Scientist: The target is a disease resistance protein from Sesamum, possibly just one domain of it, and the binder is an 80-residue miniprotein.

Target sequence: MPQLRHLTVAGRAVLPDPIVTQDSIVMQNLQTLSNIRNFRCTMDIIKRVPNLKKLRICYFGEDRSAEWSYYCLHNVVRLPKLETLFLEVEDFLSLKNITFPTSLKKLTLMYCSIPWEEITVIGSLPNLEVLKLHYNAVKGPEWSQVEGQFLRLKVLGIWKSDLVRLESRKYALS

Starting binder: MKFEPLEFEGYDVKIVASEDGKSPAFILTEKDNPDEPAAVILRPDGSIIGFPDAKEVDPKDLTPEQLEEFKKAYELLLED

Folding the sequences together gives this model.
Amino acid sequence: MPQLRHLTVAGRAVLPDPIVTQDSIVMQNLQTLSNIRNFRCTMDIIKRVPNLKKLRICYFGEDRSAEWSYYCLHNVVRLPKLETLFLEVEDFLSLKNITFPTSLKKLTLMYCSIPWEEITVIGSLPNLEVLKLHYNAVKGPEWSQVEGQFLRLKVLGIWKSDLVRLESRKYALS
Amino acid sequence: MKFEPLEFEGYDVKIVASEDGKSPAFILTEKDNPDEPAAVILRPDGSIIGFPDAKEVDPKDLTPEQLEEFKKAYELLLED
Repeated sequence: MPQLRHLTVAGRAVLPDPIVTQDSIVMQNLQTLSNIRNFRCTMDIIKRVPNLKKLRICYFGEDRSAEWSYYCLHNVVRLPKLETLFLEVEDFLSLKNITFPTSLKKLTLMYCSIPWEEITVIGSLPNLEVLKLHYNAVKGPEWSQVEGQFLRLKVLGIWKSDLVRLESRKYALS
Repeated sequence: MKFEPLEFEGYDVKIVASEDGKSPAFILTEKDNPDEPAAVILRPDGSIIGFPDAKEVDPKDLTPEQLEEFKKAYELLLED
């Protein structure tokens, strides 16, 4: 397991035993964790994947905790090399429950139902280049862009959304 | 000069610009969901074009530099 670079978990699986059961194992080569359901971002797990670049996680099912604090999403900021985050949440997610690392370049959100007033959390990310919003990941018919946000964004994708009006930042360029 | 249409699997493409006319962007609409916004590809200056105030642009009016930037942005959109 120490040489593992990419781990994709099918269905409703939890993390493999070596990550959970051995306190001293650090997976230095692990760059991708994908399709992890109901992932707990505990510091014990975070410390074992110091070079992780891509994380794809989802939160759904009858075994999902009603308390977001159980998943320790504030620790996501502790992934110092994380460049890509995919986050699927079957119901509602407030961005107060997660802290994004400044290294993040790509963010994909699916279902989450985040209100547009919370978008400034994402828009303040200094290196974000790609934002993909699927299935009312951010929900509501109108978005008024705040000036000084999304400064490095190159791609914005919005699919399956109730958004009908985006008020753009007006340019004062000469 | 000639502009070849880009194939966007499952999408209809509209090229639009802001009211200042300087920064084209591309709106992709899923063929199965024509009434829903699909994607907005940003311009070199990082601005996001608001809708419904965007104005459609003839593809032949784009510079080669603008087409290259669109191609790069579309490739980023397709990456996982």

Where do they meet?

Colleague: Along the exposed edge of a target sheet, around K154 to W159. A binder strand pairs with it, a loop reaches L166, and the helix end lies near K106, V130 and K132. Every residue we name above 100 is the target's, and the rest are the binder's. All structures and changes in binding here are computed, not measured.

Scientist: Take A38Y/L78D. Strand residue A38 makes a backbone hydrogen bond with I158, while helix residue L78 grazes K132.

Colleague: That design ranks far lower, with no reliable pose. Tyrosine may crowd the strand pairing, or aspartate may unsettle the helix.

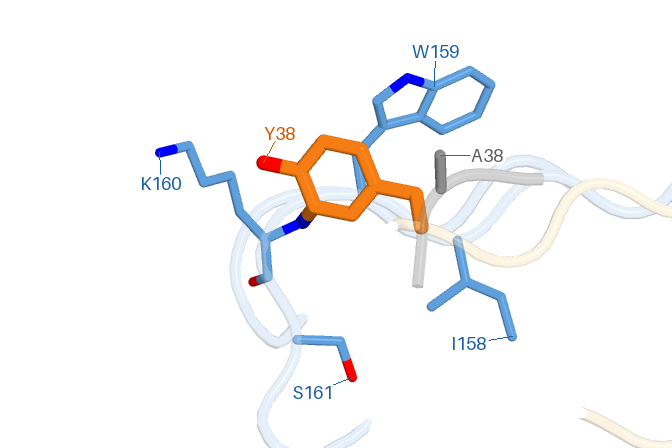
A38Y near target I158 and W159, with the old side chain gray, the new one orange and target residues blue. Here and below, any dashes link polar atoms that lie close in one sampled model; only those that persist from model to model count as bonds in the text.

Scientist: What about V40I/A73G/L76V/E79R? V40 pairs with L156's backbone. In the helix, A73 brushes V155 and L76 rests on V130, K154 and V155. E79, just beyond, salt-bridges K106.

Colleague: Predicted affinity falls sharply, and the binder can't be placed with confidence. Glycine and valine both favor helices less than the residues they replace, which may contribute.

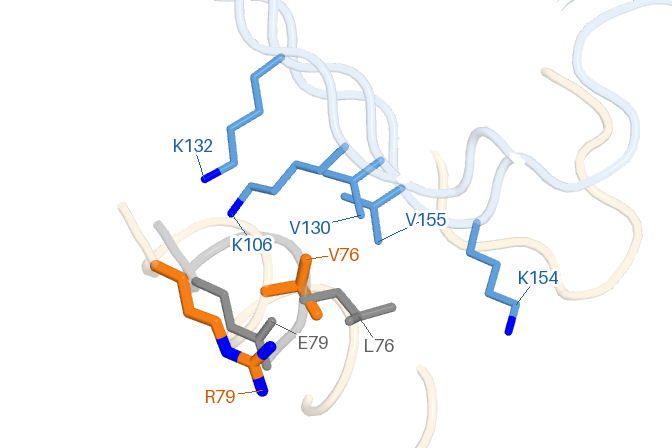
L76V and E79R with target K106, V130 and K132.

Scientist: And E36D/A38M/I49V/G50S? Besides A38's bond to I158, there are only light loop contacts: E36 with K160, and I49 and G50 with S168.

Colleague: It ranks higher and becomes the parent sequence. D36 gains a salt bridge and a hydrogen bond with K160, while M38 lies against W159 and gives up the I158 bond. Y11 and E30 lose their hold on this patch. An acid beside lysine and a flexible hydrophobe on tryptophan plausibly help, though neither is isolated.

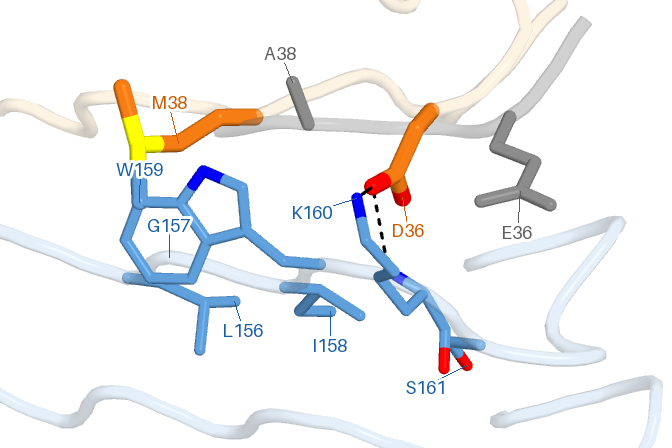
A38M and E36D beside target W159 and K160.

Scientist: From there, S50L/E79A? S50 skims L166 through S168, and E79 bonds to K106 and K132.

Colleague: By the model, it's much less likely to bind, and no dependable pose emerges. Leucine may be too bulky for that loop, and alanine removes a favorable charge.

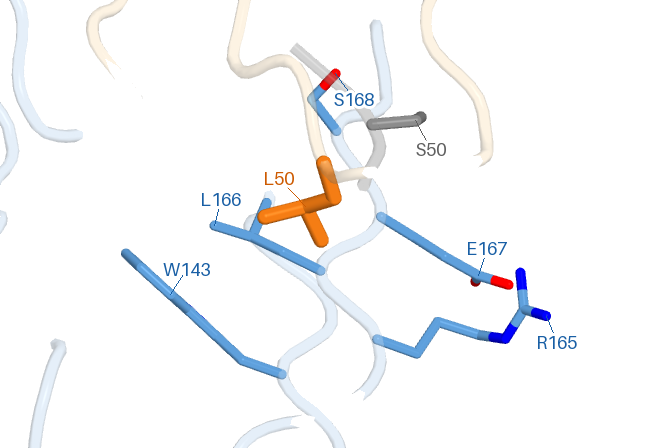
S50L overlaid on the earlier pose, near target L166 to S168.

Scientist: How does P37I/R43F/Q66E/L76E fare? Loop residues P37 and R43 respectively brush I158 and lean on F150 and L153. Q66 has no steady contact, and L76 covers V130 and K154.

Colleague: It ranks lower. E76 forms a salt bridge with K106, but F43 only grazes the target and L77 loses its backbone bond to K132. Those losses may outweigh the new charge pair.

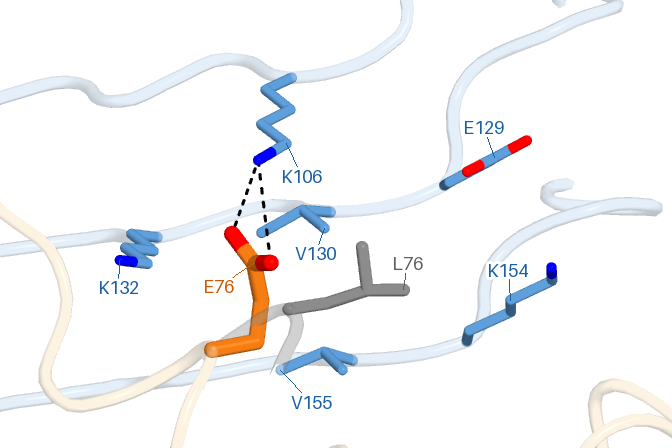
L76E among target K106, V130 and K132.

Scientist: Consider E30V/R43H/S47Q/L76W. Loop residues E30 and S47 lightly touch W159 and Q145, respectively. R43 and L76 sit as before.

Colleague: Predicted affinity falls. H43 hardly reaches L153, W76 trades V130 for V155, and E79's salt bridge disappears. Tryptophan may fit this corner poorly, though it isn't tested alone.

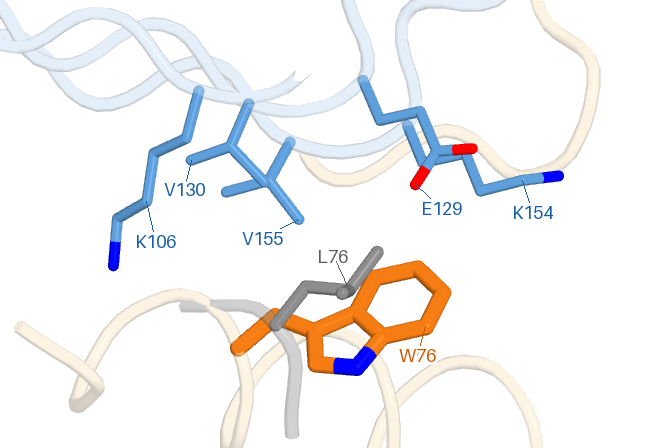
L76W near target V130, K154 and V155.

Scientist: What of A39I/L76E? A39, in the strand, is only just in reach of L156 and G157, and L76 lies on V130 and K154.

Colleague: This design is more likely to bind, by the model, and is the new parent sequence. I39 pairs with I158's backbone, as branched, strand-favoring residues are suited to do. E76 salt-bridges K106 while still touching V130, F51 settles on L163 and L166, and A73 meets V155. The strand's pairing is now shifted by a residue from the start. Since L76E also appeared in a lower-ranking design, I can't credit it alone.

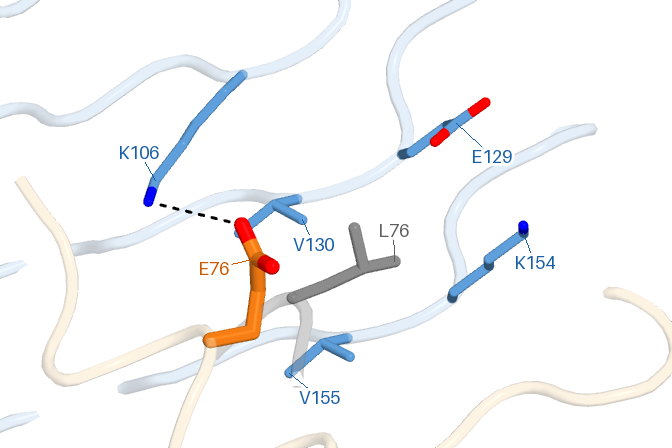
L76E with target K106 and V130.

Scientist: Then G10E/R43F/I48M/P52K? G10 has no regular partner. R43 touches L153 and pairs with K154, loop residue I48 nestles against W143, Q145 and L166, and P52 brushes R165.

Colleague: It ranks much lower, and the pose shifts. F43 keeps the backbone pairing and K52 meets E167, but M48 leaves W143 and L166, and D53 loses its salt bridge to R165. The loop seems to be dislodged.

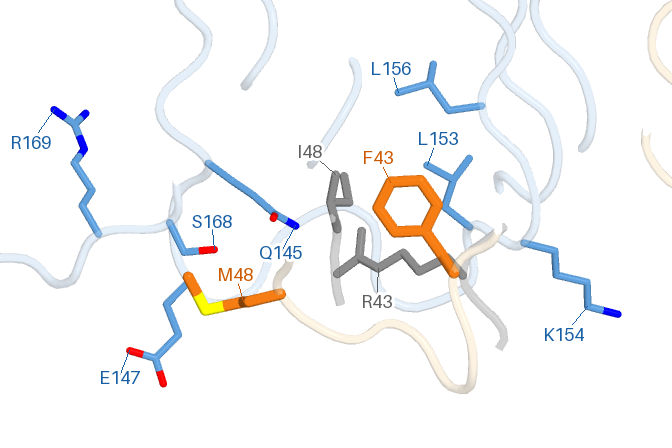
I48M and R43F near target Q145, L153 and K154, with the old binder overlaid on the new pose.

Scientist: How about P5D/P37I? Loop residue P5 makes no lasting contact, and P37 skims I158 through K160.

Colleague: Predicted affinity drops steeply. Yet I37 gains a backbone bond with K160, and D5 stays clear of the target. The contacts don't explain this one.

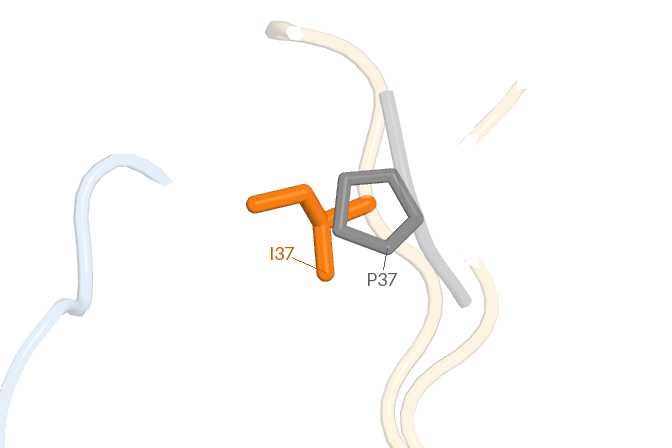
P37I, with no target residue near enough to draw.

Scientist: And I39D/R43I/L77P/E79Q? I39 and R43 pair with the target strand. Helix residue L77 lies against K132, V155 and G157, and E79's backbone bonds to K106 and K132.

Colleague: The model finds it far less likely to bind and offers no trustworthy pose. Aspartate is a poor strand former and proline disrupts helices, so either region could be at fault.

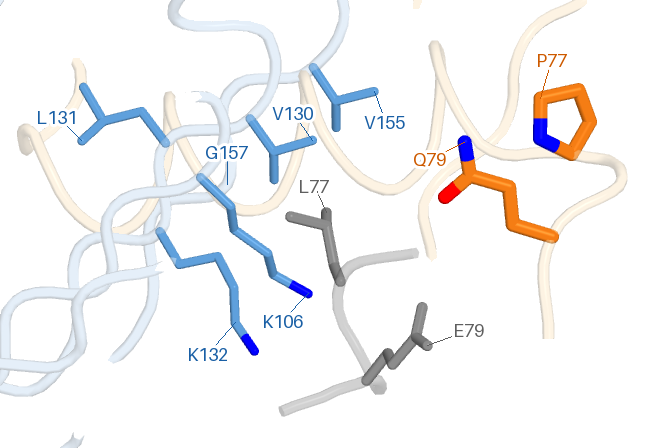
L77P and E79Q overlaid on the earlier pose, near target K106, K132 and V155.

Scientist: Suppose it's I39A/D53N/L77I/E79L. I39, L77 and E79 start from those same contacts, and loop residue D53 salt-bridges R165.

Colleague: That ranks far below the parent sequence. A39 retains the I158 bond, but neutral N53 lets go of R165, I77 loses K132 and L79 loses K106. Several modest losses may add up.

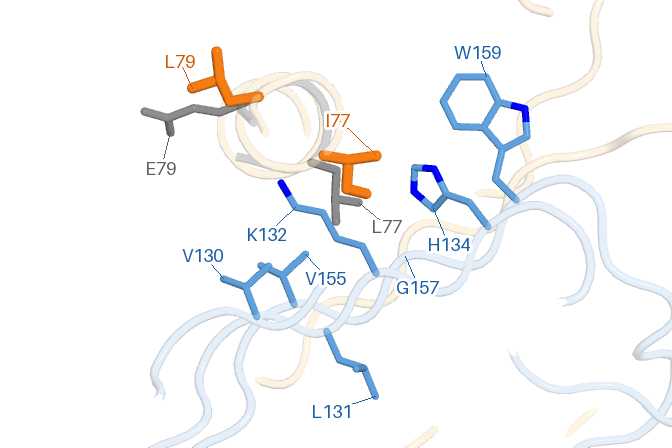
L77I and E79L near target K132, V155 and G157.

Scientist: What happens with P37I/V57I? P37 has its light contact with I158 through K160, and loop residue V57 has nothing steady.

Colleague: Predicted affinity is about unchanged, so the parent sequence stays. Both new residues touch as little as the old ones. P37I can evidently be tolerated, which casts suspicion on P5D in the earlier pair, perhaps through the binder's own fold.

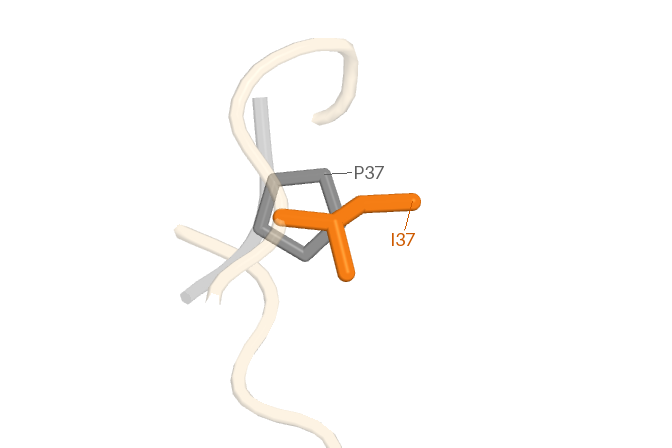
P37I, shown without target residues because none is close enough.

Scientist: Now I41H/D53S/E76D/E79K. Strand residue I41 meets L156 through both backbone and side chain. D53 holds R165, E76 holds K106, and E79 bonds to K106 and K132.

Colleague: It ranks far lower, without a credible pose. Histidine puts a polar ring against a leucine and serine gives up a charge pair. Both are plausible costs, but they can't be separated from the other changes.

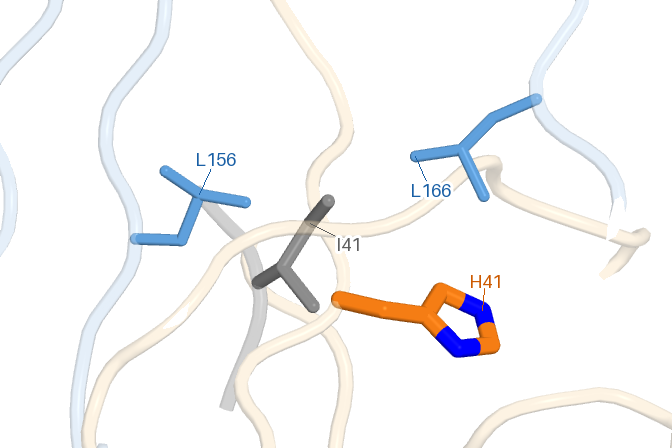
I41H overlaid on the earlier pose, beside target L156 and L166.

Scientist: And L77F/L78Y at the helix end? L77 sits on K132, V155 and G157, while L78 just reaches K132.

Colleague: There's a large fall in predicted affinity. Both aromatics keep the old contacts, and farther off I48 loses its backbone bond to S168. The rings may fit awkwardly, but the contacts give no clear cause.

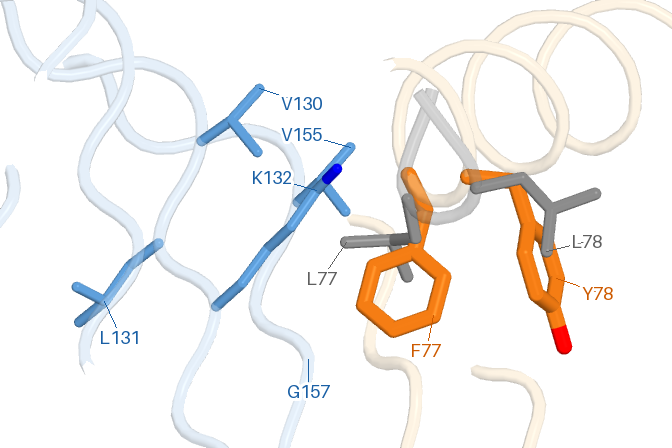
L77F and L78Y near target K132, V155 and G157.

Scientist: Where does P24L/R43F/P52K/E76L land? Loop residue P24 has no stable contact, R43 meets L153 and K154, P52 brushes R165, and E76 engages K106 and V130.

Colleague: Roughly level with the parent sequence, which we keep. The pose shifts: F43 spreads over L153, K154 and L156, K52 meets E167, and L76 keeps only V130. I48 comes away from Q145, L166 and S168. New packing may offset the losses, so E76's salt bridge looks dispensable in this setting.

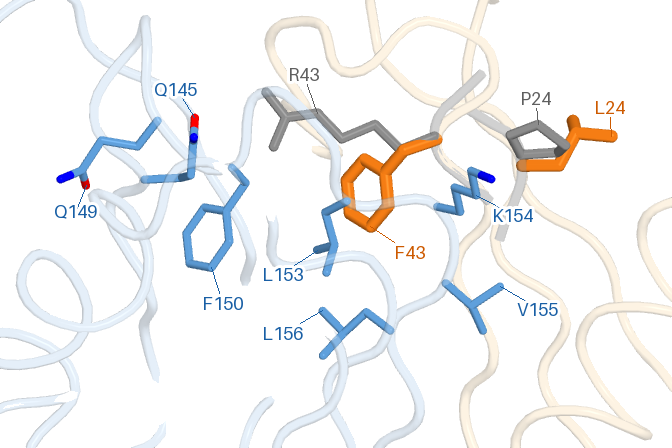
R43F and P24L, with target L153, K154 and L156.

Scientist: What about D36M/I41N? D36 is salt-bridged to K160, and I41 lies against L156.

Colleague: Binding becomes much less likely, by the model. M36 touches K160 without a charge to pair, though E30 picks up that role. N41 keeps the backbone bond but loses the side-chain packing, suggesting that L156 prefers a hydrophobic partner.

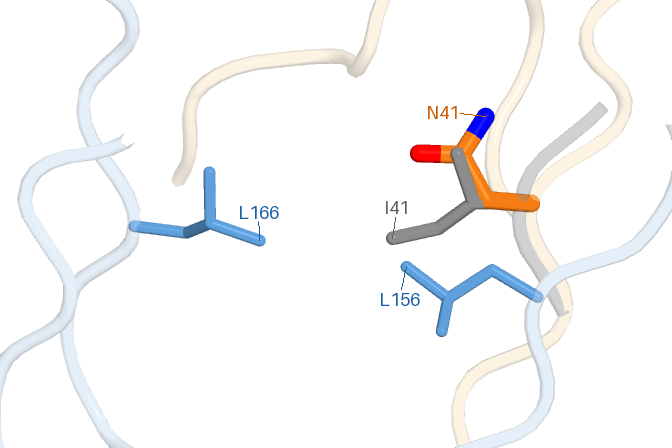
I41N beside target L156 and L166.

Scientist: Take D36Y/I41V/I48L/L77S. D36 holds K160, I41 holds L156, I48 contacts W143, Q145 and L166, and L77 covers K132, V155 and G157.

Colleague: It ranks far lower, in a shifted pose. Y36 has no salt bridge, V41 merely grazes the target strand, L48 keeps only Q145, and S77 packs only against V155. F51 also leaves L163 and L166. Size and shape probably matter here as well as hydrophobicity.

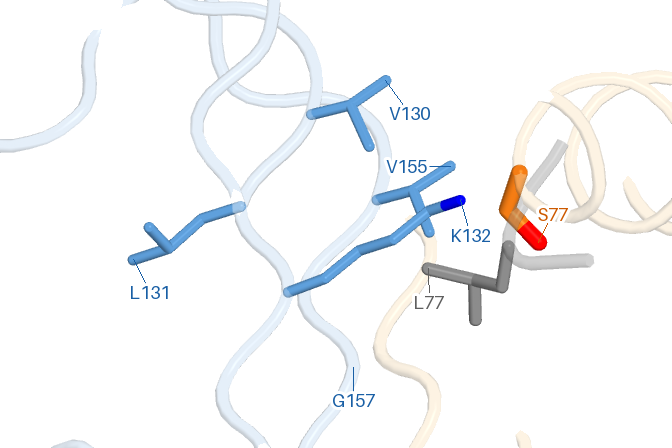
L77S near target K132, V155 and G157.

Scientist: And P52G/E79R? P52 lightly touches V164 and R165, and E79 makes its backbone bonds to K106 and K132.

Colleague: Predicted affinity holds about steady. G52 makes no consistent contact and D53's salt bridge goes, while F51 gains contact with R165. R79 preserves both bonds despite the reversed charge, presumably because they use the backbone. So E79R may not be what hurt the earlier design containing it.

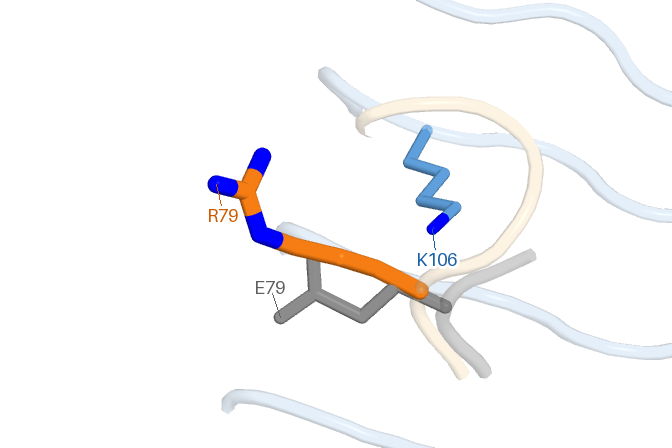
E79R beside target K106.

Scientist: Which design is best overall?

Colleague: The one carrying E36D/A38M/A39I/I49V/G50S/L76E. It ranks far higher than the start, and its interface is confidently predicted.

Final binder: MKFEPLEFEGYDVKIVASEDGKSPAFILTEKDNPDDPMIVILRPDGSIVSFPDAKEVDPKDLTPEQLEEFKKAYEELLED

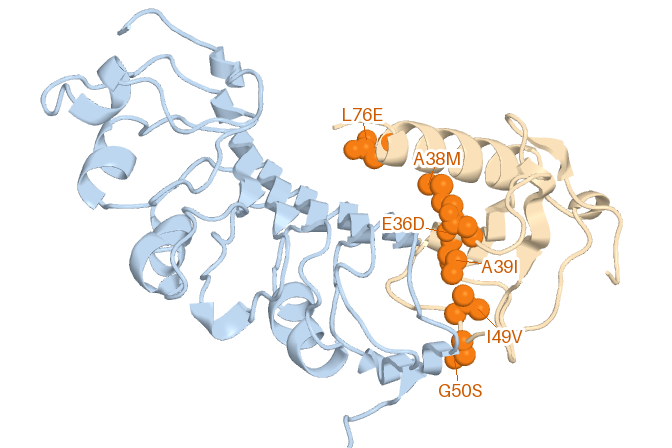
The final complex, with the target pale blue, the binder pale orange and side chains that differ from the start as orange spheres.

Scientist: So what does this target want from a binder?

Colleague: The predictions favor a strand that extends its sheet, with binder positions 39, 41 and 43 pairing with I158, L156 and K154. Isoleucine suits 39 and 41, and methionine at 38 covers W159. On one side, I48 and F51 supply hydrophobic packing around W143, L163 and L166. On the other, L77 fits against K132 and V155.

Around that core, the favored design has acids facing basic residues: D36 with K160, D53 with R165, E76 with K106 and D80 with K132. Those at 53 and 76 can lose their pairing with little predicted cost, and position 79 can accept arginine. The predictions argue against polar or smaller residues at 41, helix-breaking changes, and replacing I48 or L77. Every design that altered 41, 48 or 77 ranks far lower, though always with other changes alongside.